# Nanobody design against a bacterial DUF6916 domain-containing protein

Target, a bacterial DUF6916 domain-containing protein: MLEGLTAAQFSSRIGESFVLRLDGGEPPELELVLSEVAEGPVDPRPPEARRAPFSLLFRGPASPALPQRIYKLRHRELGELEIFLVPIRRDAQGLVYEAIFG

Starting nanobody, numbered sequentially along the chain: EVQLVESGGGVVQPGGSLRLSCAASGFIFSNYAMSWVRQAPGKGPEWVSYIYNIGGFKRYADSVKGRFTISRDNSKNTLYLQMNSLRPEDTALYYCAKPEFFGDVTPEDLSSQGTLVTVSS

Predicted structure:
């Protein structure tokens, strides 16, 4: 599942919506928009490296602020993903969350 | 109740090194990314570094990049900050935090005692 995903698969989906559900929250769902994909070094390194790490930035609404934890995100084509999100920035457009794959 | 207790601060000459520790209790430490923040006397607070709960992914403020290393030992519920090549501008009270936002510092991030680092001749 997550092991088979690459940065390129997310790069082609910048601007697309990932929807999460809030446990008992109001609203019951939030839309996060994938805004950036950043890669770490790509292998030609030793084969014990599983996958080059990459990070995703998601933009969400200003409220509610999501605490850091694993969330289930649903994407139209990628399906359901369990992603650890960390809130890293607040600006006039809302909140930015970071996820690390590696 | 969340408790974070910092230690390892002290007085050191420029160019010296210190290792800060933060003992965590009252929550499942391994489930949370953690950060270090600092506040110099008479200045606003500054985010220093954070580390993810798994995999050791880390980020640093530009002012400390290359000199400081954040690490953690989940089996000991402990967060660390190795500070090398210390400069007078690193003088501050250092706090570890389980922050709501890593690029922003809130009053709750500064609610513990912290540990004082003084870099001077």
């Amino acid at each position: 599942m997550l092991e088979g995903l690459t940065a390129a698969q997310f790069s082609s989906r910048i601007g697309e919506s990932f929807v999460l559900r809030l446990d008992g929250g109001e609203p019951p769902e939030l839309e996060l928009v994938l805004s950036e994909v950043a890669e770490g070094p790509v292998d030609p390194r030793p084969p014990e490296a599983r996958r080059a790490p990459f990070s995703l930035l998601f933009r969400g609404p200003a409220s509610p602020a999501l605490p850091q934890r694993i969330y289930k995100l649903r994407h139209r084509e990628l399906g359901e993903l369990e992603i650890f999100l960390v809130p890293i920035r607040r600006d006039a457009q809302g909140l930015v969350y970071e996820a690390i794959f590696g | 109740e969340v408790q974070l207790v910092e230690s390892g601060g002290g007085v050191v000459q420029p160019g010296g090194s210190l290792r800060l520790s933060c003992a965590a209790s009252g929550f499942i430490f391994s489930n949370y990314a953690m950060s270090w923040v600092r506040q110099a006397p008479g200045k606003g607070p500054e985010w220093v570094s954070y580390i993810y709960n798994i995999g050791g992914f880390k980020r640093y403020a530009d002012s400390v990049k290359g000199r400081f290393t954040i690490s953690r030992d989940n089996s000991k519920n402990t967060l660390y900050l190795q500070m090398n090549s210390l400069r007078p501008e690193d003088t501050a009270l250092y706090y570890c935090a389980k922050p709501e936002f890593f690029g922003d510092v809130t009053p709750e991030d500064l609610s513990s005692q912290g540990t004082l680092v003084t870099v001077s001749s």

All structures and binding effects described here were predicted by computation, and none was measured experimentally.

## Y32W, Y52R and F101E

The first variant combined Y32W, Y52R and F101E in the binder, and it scored below the starting design. It enlarged one aromatic side chain and replaced two others with charged ones. Neither molecule could be placed reliably on the target, so contacts offered no explanation. The starting sequence remained the working design.

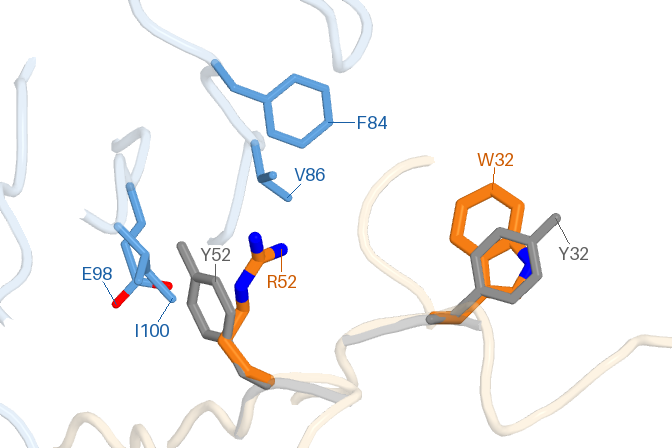
Y52R and Y32W near target F84, V86, E98 and I100, with the old binder laid onto the new pose (old side chains gray, new ones orange, target residues blue). Throughout, dashed lines are the polar contacts of just the one model drawn; only those that persist from model to model count as bonds in the text.

## I54F

Predicted affinity increased with I54F. The binder now had a credible binding mode, in which this CDR2 residue lay against target F84. An aromatic ring probably offered that phenylalanine a broader surface than branched isoleucine could. The change was kept.

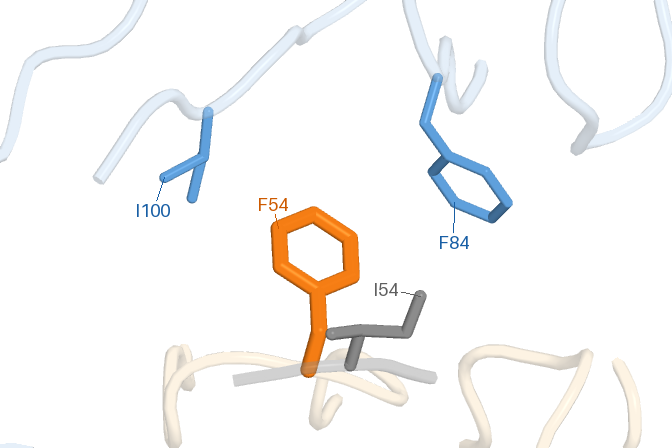
I54F beside target F84 and I100.

## G55L

G55L underperformed the new working design in silico. The glycine had only grazed target P46, and with leucine the binder's placement became uncertain. The larger, less flexible residue may have disturbed this version of CDR2, and it was not adopted.

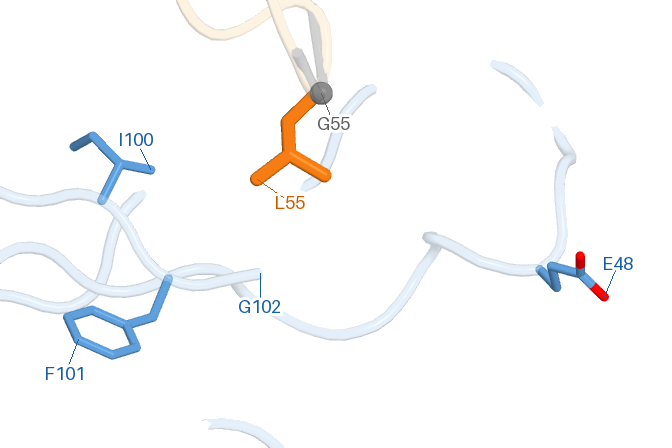
G55L with target E48, I100, F101 and G102.

## A33V, Y52F and F54I

Together, A33V, Y52F and F54I scored far below the working design and were dropped. The backbone of A33 had hydrogen-bonded to target Q68, while Y52 had rested on target F84, V86 and I100 and hydrogen-bonded to target E98. No reliable complex emerged. Removing the Y52 hydroxyl and the F54 ring were both plausible causes.

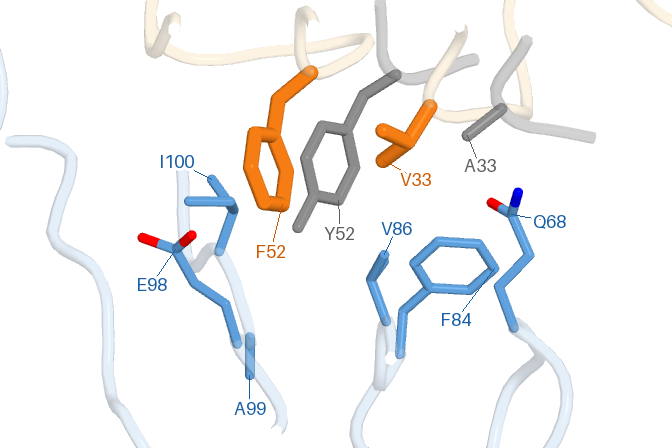
Y52F and A33V among target Q68, F84, V86, E98 and I100.

## F102P and P107D

The pair F102P and P107D was expected to hurt binding. In CDR3, F102 had contacted target Q68, V86, P87 and I88 and shared a backbone hydrogen bond with target P87. Proline, which has no backbone NH, kept only the contact with target V86. Position 107 had no lasting contact in either form, though an indirect effect remained possible. The pair was set aside.

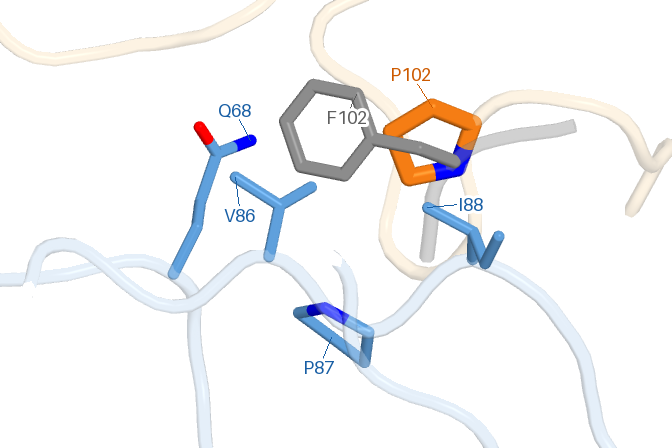
F102P next to target Q68, V86, P87 and I88.

## G56D, K98F and G103R

With G56D, K98F and G103R, predicted affinity decreased sharply. G56 had made no consistent contact, and K98 and G103 had merely brushed target Q68 and I88, respectively. Such light contacts did not explain why the variant lacked a dependable pose; altered loop shapes were one possibility. None of the changes was kept.

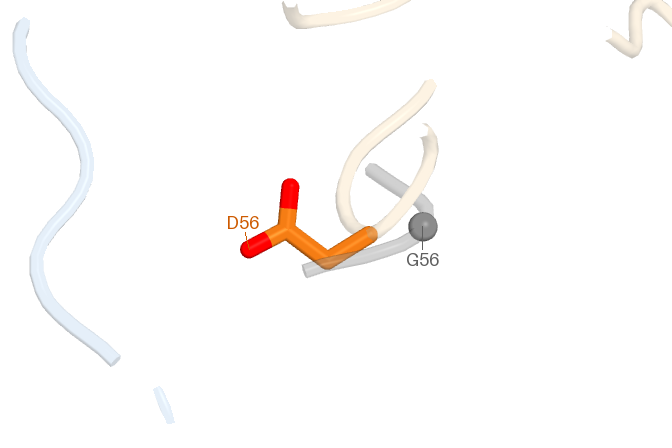
G56D, with no target residue near enough to be drawn.

## A33L and F101S

A variant carrying A33L and F101S underperformed by a wide margin in silico and was discarded. Its position on the target was unresolved. Binder F101 had lain against target P87, R89, R90 and L95, a surface that small, polar serine would cover poorly. Leucine might also have crowded the backbone bond from position 33 to target Q68.

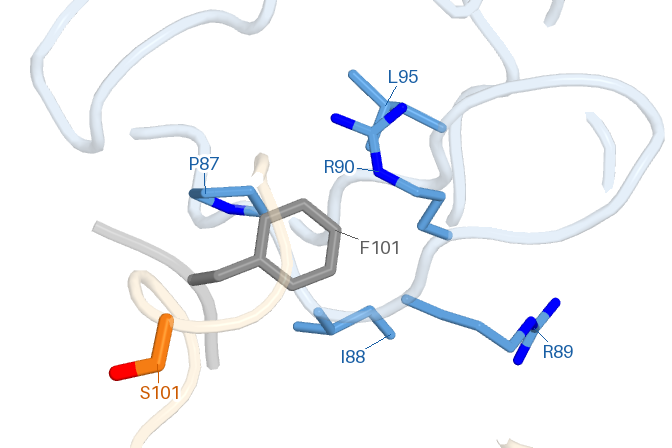
Binder F101S with target P87, I88, R89, R90 and L95.

## Y50A and F54I

Y50A with F54I scored below the working design, which stayed as it was. The changes removed the hydroxyl that bonded to target E98 and the ring that met target F84. Either loss could have accounted for the absence of a convincing binding mode.

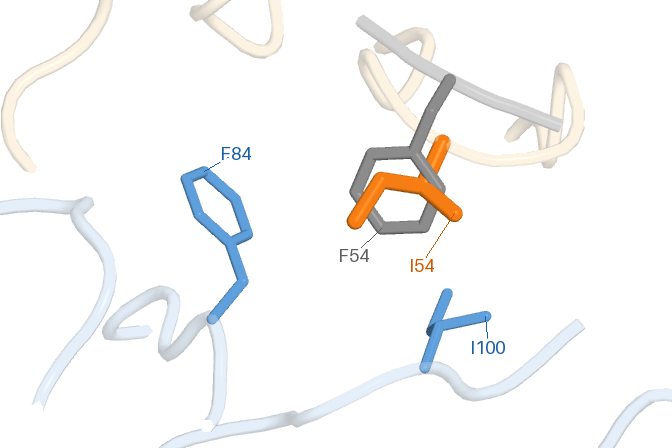
F54I alongside target F84 and I100.

## A33V

On its own, A33V decreased predicted affinity. This CDR1 valine preserved the backbone bond to target Q68 and added packing against target Q68 and F84. Elsewhere, binder F101 gained contact with target A65 but lost target R89, suggesting that the added bulk had a cost across the interface. Alanine was retained.

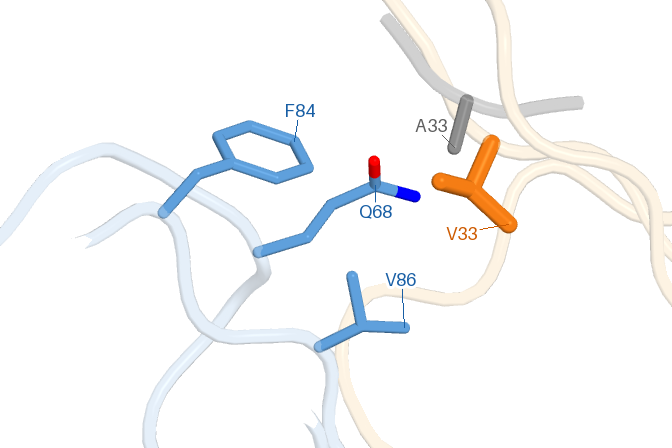
A33V near target Q68, F84 and V86.

## A33K and P99A

A33K plus P99A was expected to hurt considerably. A33 had bonded to target Q68 through its backbone, and P99 had lightly touched the same residue; the variant could not be placed with confidence. A long, charged lysine may have fitted poorly there, or losing proline may have loosened CDR3. Neither was carried forward.

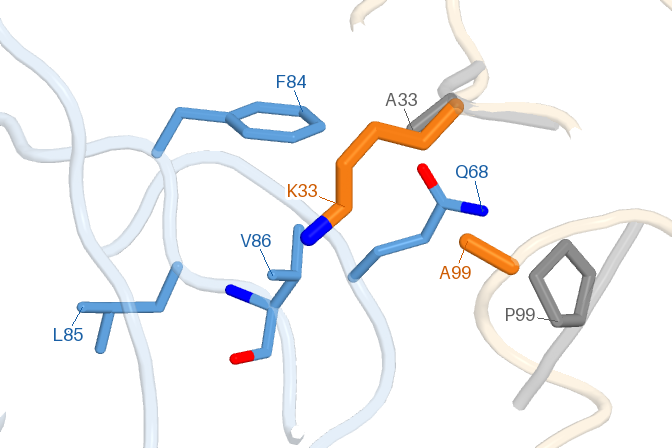
A33K and P99A, with the variant laid onto the earlier design's pose, near target Q68, F84, L85 and V86.

## N53P and F102L

The combination of N53P and F102L outperformed the working design in silico and replaced it. Where N53 had only skimmed target F84, the nonpolar proline packed against it and may also have stiffened CDR2. L102 gave up packing on target Q68, P87 and I88, but held the contact with target V86 and the backbone bond to target P87. The gain could not be assigned to either change alone.

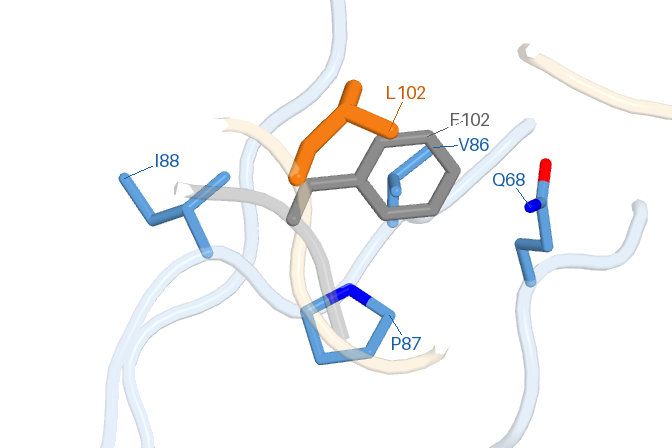
F102L beside target Q68, V86, P87 and I88.

## Y32F, R59W and F101Y

Predicted affinity decreased greatly with Y32F, R59W and F101Y, and the variant was dropped. Y32 had rested on target Q68, R59 had formed a salt bridge with target E98, and binder F101 had covered target P87, I88, R89, R90 and L95. No trustworthy pose remained. Losing the charge pair was a likely contributor, though removing or adding a hydroxyl could also have mattered.

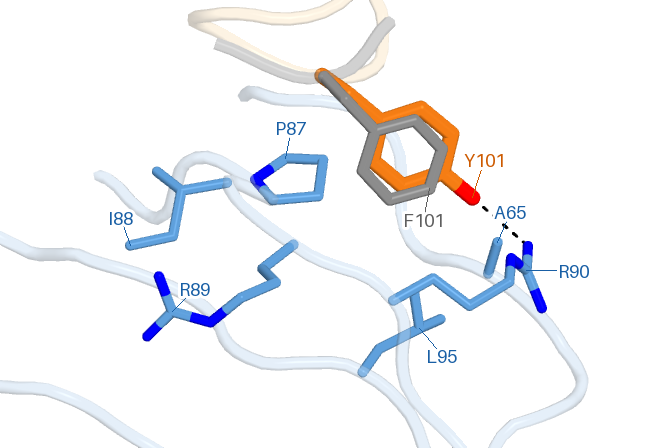
Binder F101Y among target A65, P87, I88, R89, R90 and L95.

## Y50L, F57H and R59L

Y50L, F57H and R59L together scored far below the working design and were not kept. Leucines could supply neither the hydrogen bond of Y50 nor the salt bridge of R59 to target E98. Histidine also made position 57 more polar, where phenylalanine had met target P53, I100 and G102. These losses may jointly have left the binding mode undefined.

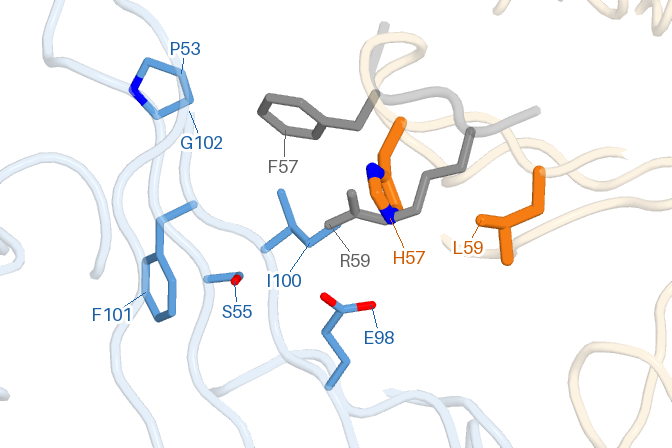
F57H and R59L with target P53, S55, E98, I100, F101 and G102.

## Y50T

The single change Y50T underperformed heavily in silico. Tyrosine had hydrogen-bonded to target E98, whereas threonine made no persistent contact. Its hydroxyl was presumably too close to the backbone to reach the carboxylate, so Y50 stayed.

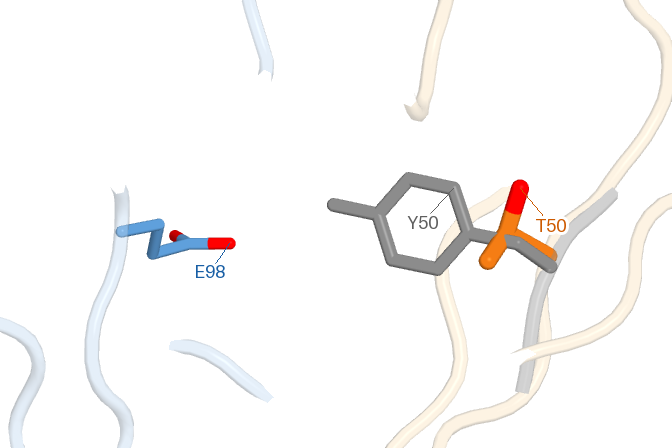
Y50T and target E98.

## A33V, P53N and F54I

Combining A33V, P53N and F54I was expected to hurt binding severely. The reversions removed the proline and phenylalanine that had packed against target F84, while valine enlarged the residue bonded to target Q68. The complex was no longer well defined, plausibly because of the lost CDR2 packing. The working design was unchanged.

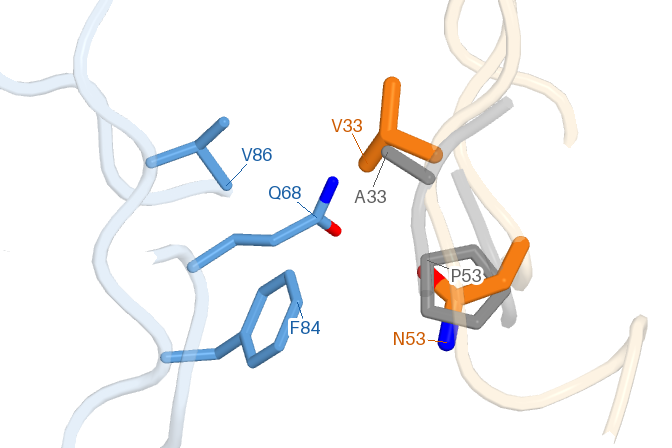
Binder A33V and P53N near target Q68, F84 and V86.

## A33V and G56N

A large decrease in predicted affinity followed A33V with G56N. V33 kept its backbone bond to target Q68 and packed against target Q68, F84 and V86, while N56 made a glancing new contact with target D43. The binder shifted, bringing L102 onto target I88 and taking F54 off target F84. That loss may have outweighed the additions, and the pair was rejected.

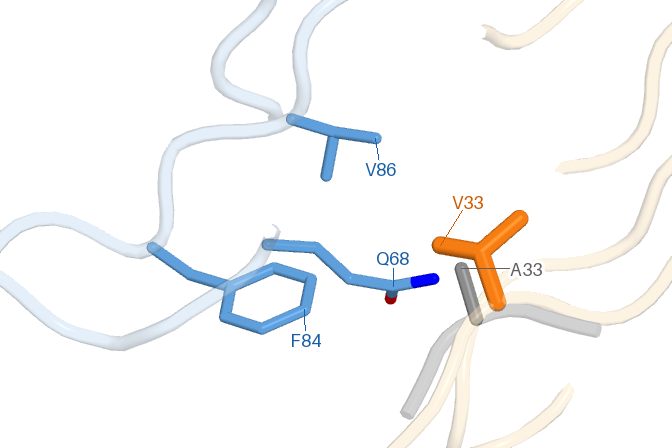
A33V with target Q68, F84 and V86.

## Y52W

Y52W scored far below the working design. Tryptophan maintained the packing on target F84, V86 and I100 and extended it to target E98 and A99, but the hydrogen bond to target E98 disappeared. A well-placed hydroxyl appeared to be worth more here than a larger ring, and tyrosine was retained.

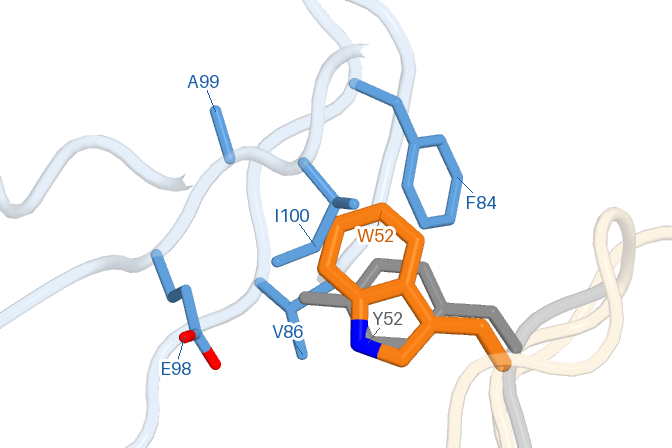
Y52W among target F84, V86, E98, A99 and I100.

## A33V, G55L and L102P

With A33V, G55L and L102P, predicted affinity increased, and all were kept. V33 held its backbone bond to target Q68 and packed against target Q68 and V86. L55 reached target F101 and G102, where glycine had no stable contact. P102 stayed on target V86 but lost the backbone bond to target P87. Y52 gained packing on target E98, while binder P53 left target F84 and binder F101 left target I88.

Each new residue had appeared earlier in a variant that underperformed, so their value seemed to depend on one another or on the surrounding sequence.

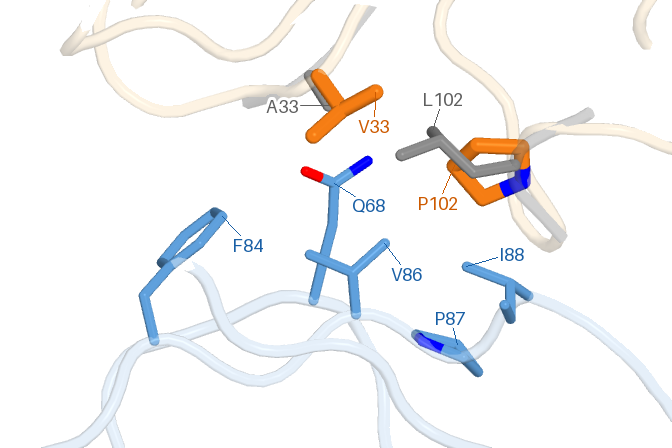
L102P and A33V beside target Q68, F84, V86, P87 and I88.

## The final design and what the target favored

That variant was the best overall, carrying A33V, N53P, I54F, G55L and F102P relative to the start. It scored far above the starting design, with moderate confidence in its predicted interface.

Final sequence: EVQLVESGGGVVQPGGSLRLSCAASGFIFSNYVMSWVRQAPGKGPEWVSYIYPFLGFKRYADSVKGRFTISRDNSKNTLYLQMNSLRPEDTALYYCAKPEFPGDVTPEDLSSQGTLVTVSS

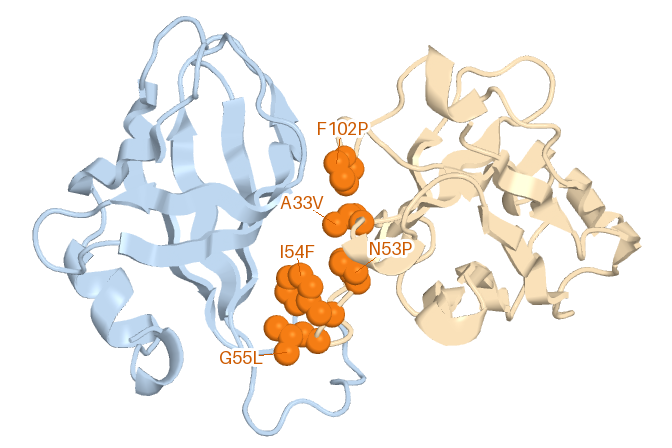
The whole final complex, with the target pale blue, the binder pale orange and side chains that differ from the start as orange spheres.

The predictions favored nonpolar cover for the target's strands, combined with polar partners for target E98. Tyrosine at binder position 52 supplied both, lying across target F84, V86 and I100 while hydrogen-bonding to that glutamate. Tyrosine at 50 added a hydrogen bond to it, and arginine at 59 a salt bridge.

Around this center, the models favored binder phenylalanines at 54 against target F84, at 57 against target V42 and I100, and at 101 against target P87, R89 and L95. Target Q68 was held by the Y32 ring and the backbones of V33 and P99, while K58 rested on target D43. Valine at 33, leucine at 55 and proline at 102 were expected to help only as a set, in a binder that already had proline at 53.

The predictions argued against shortening Y50, enlarging Y52 or returning F54 to isoleucine. Less directly, from combined changes, they disfavored long side chains at 33 and replacements of binder F57, R59 or F101. Extra packing did not raise predicted affinity when it came with the loss of a hydrogen bond to target E98 or of the ring contact between F54 and target F84.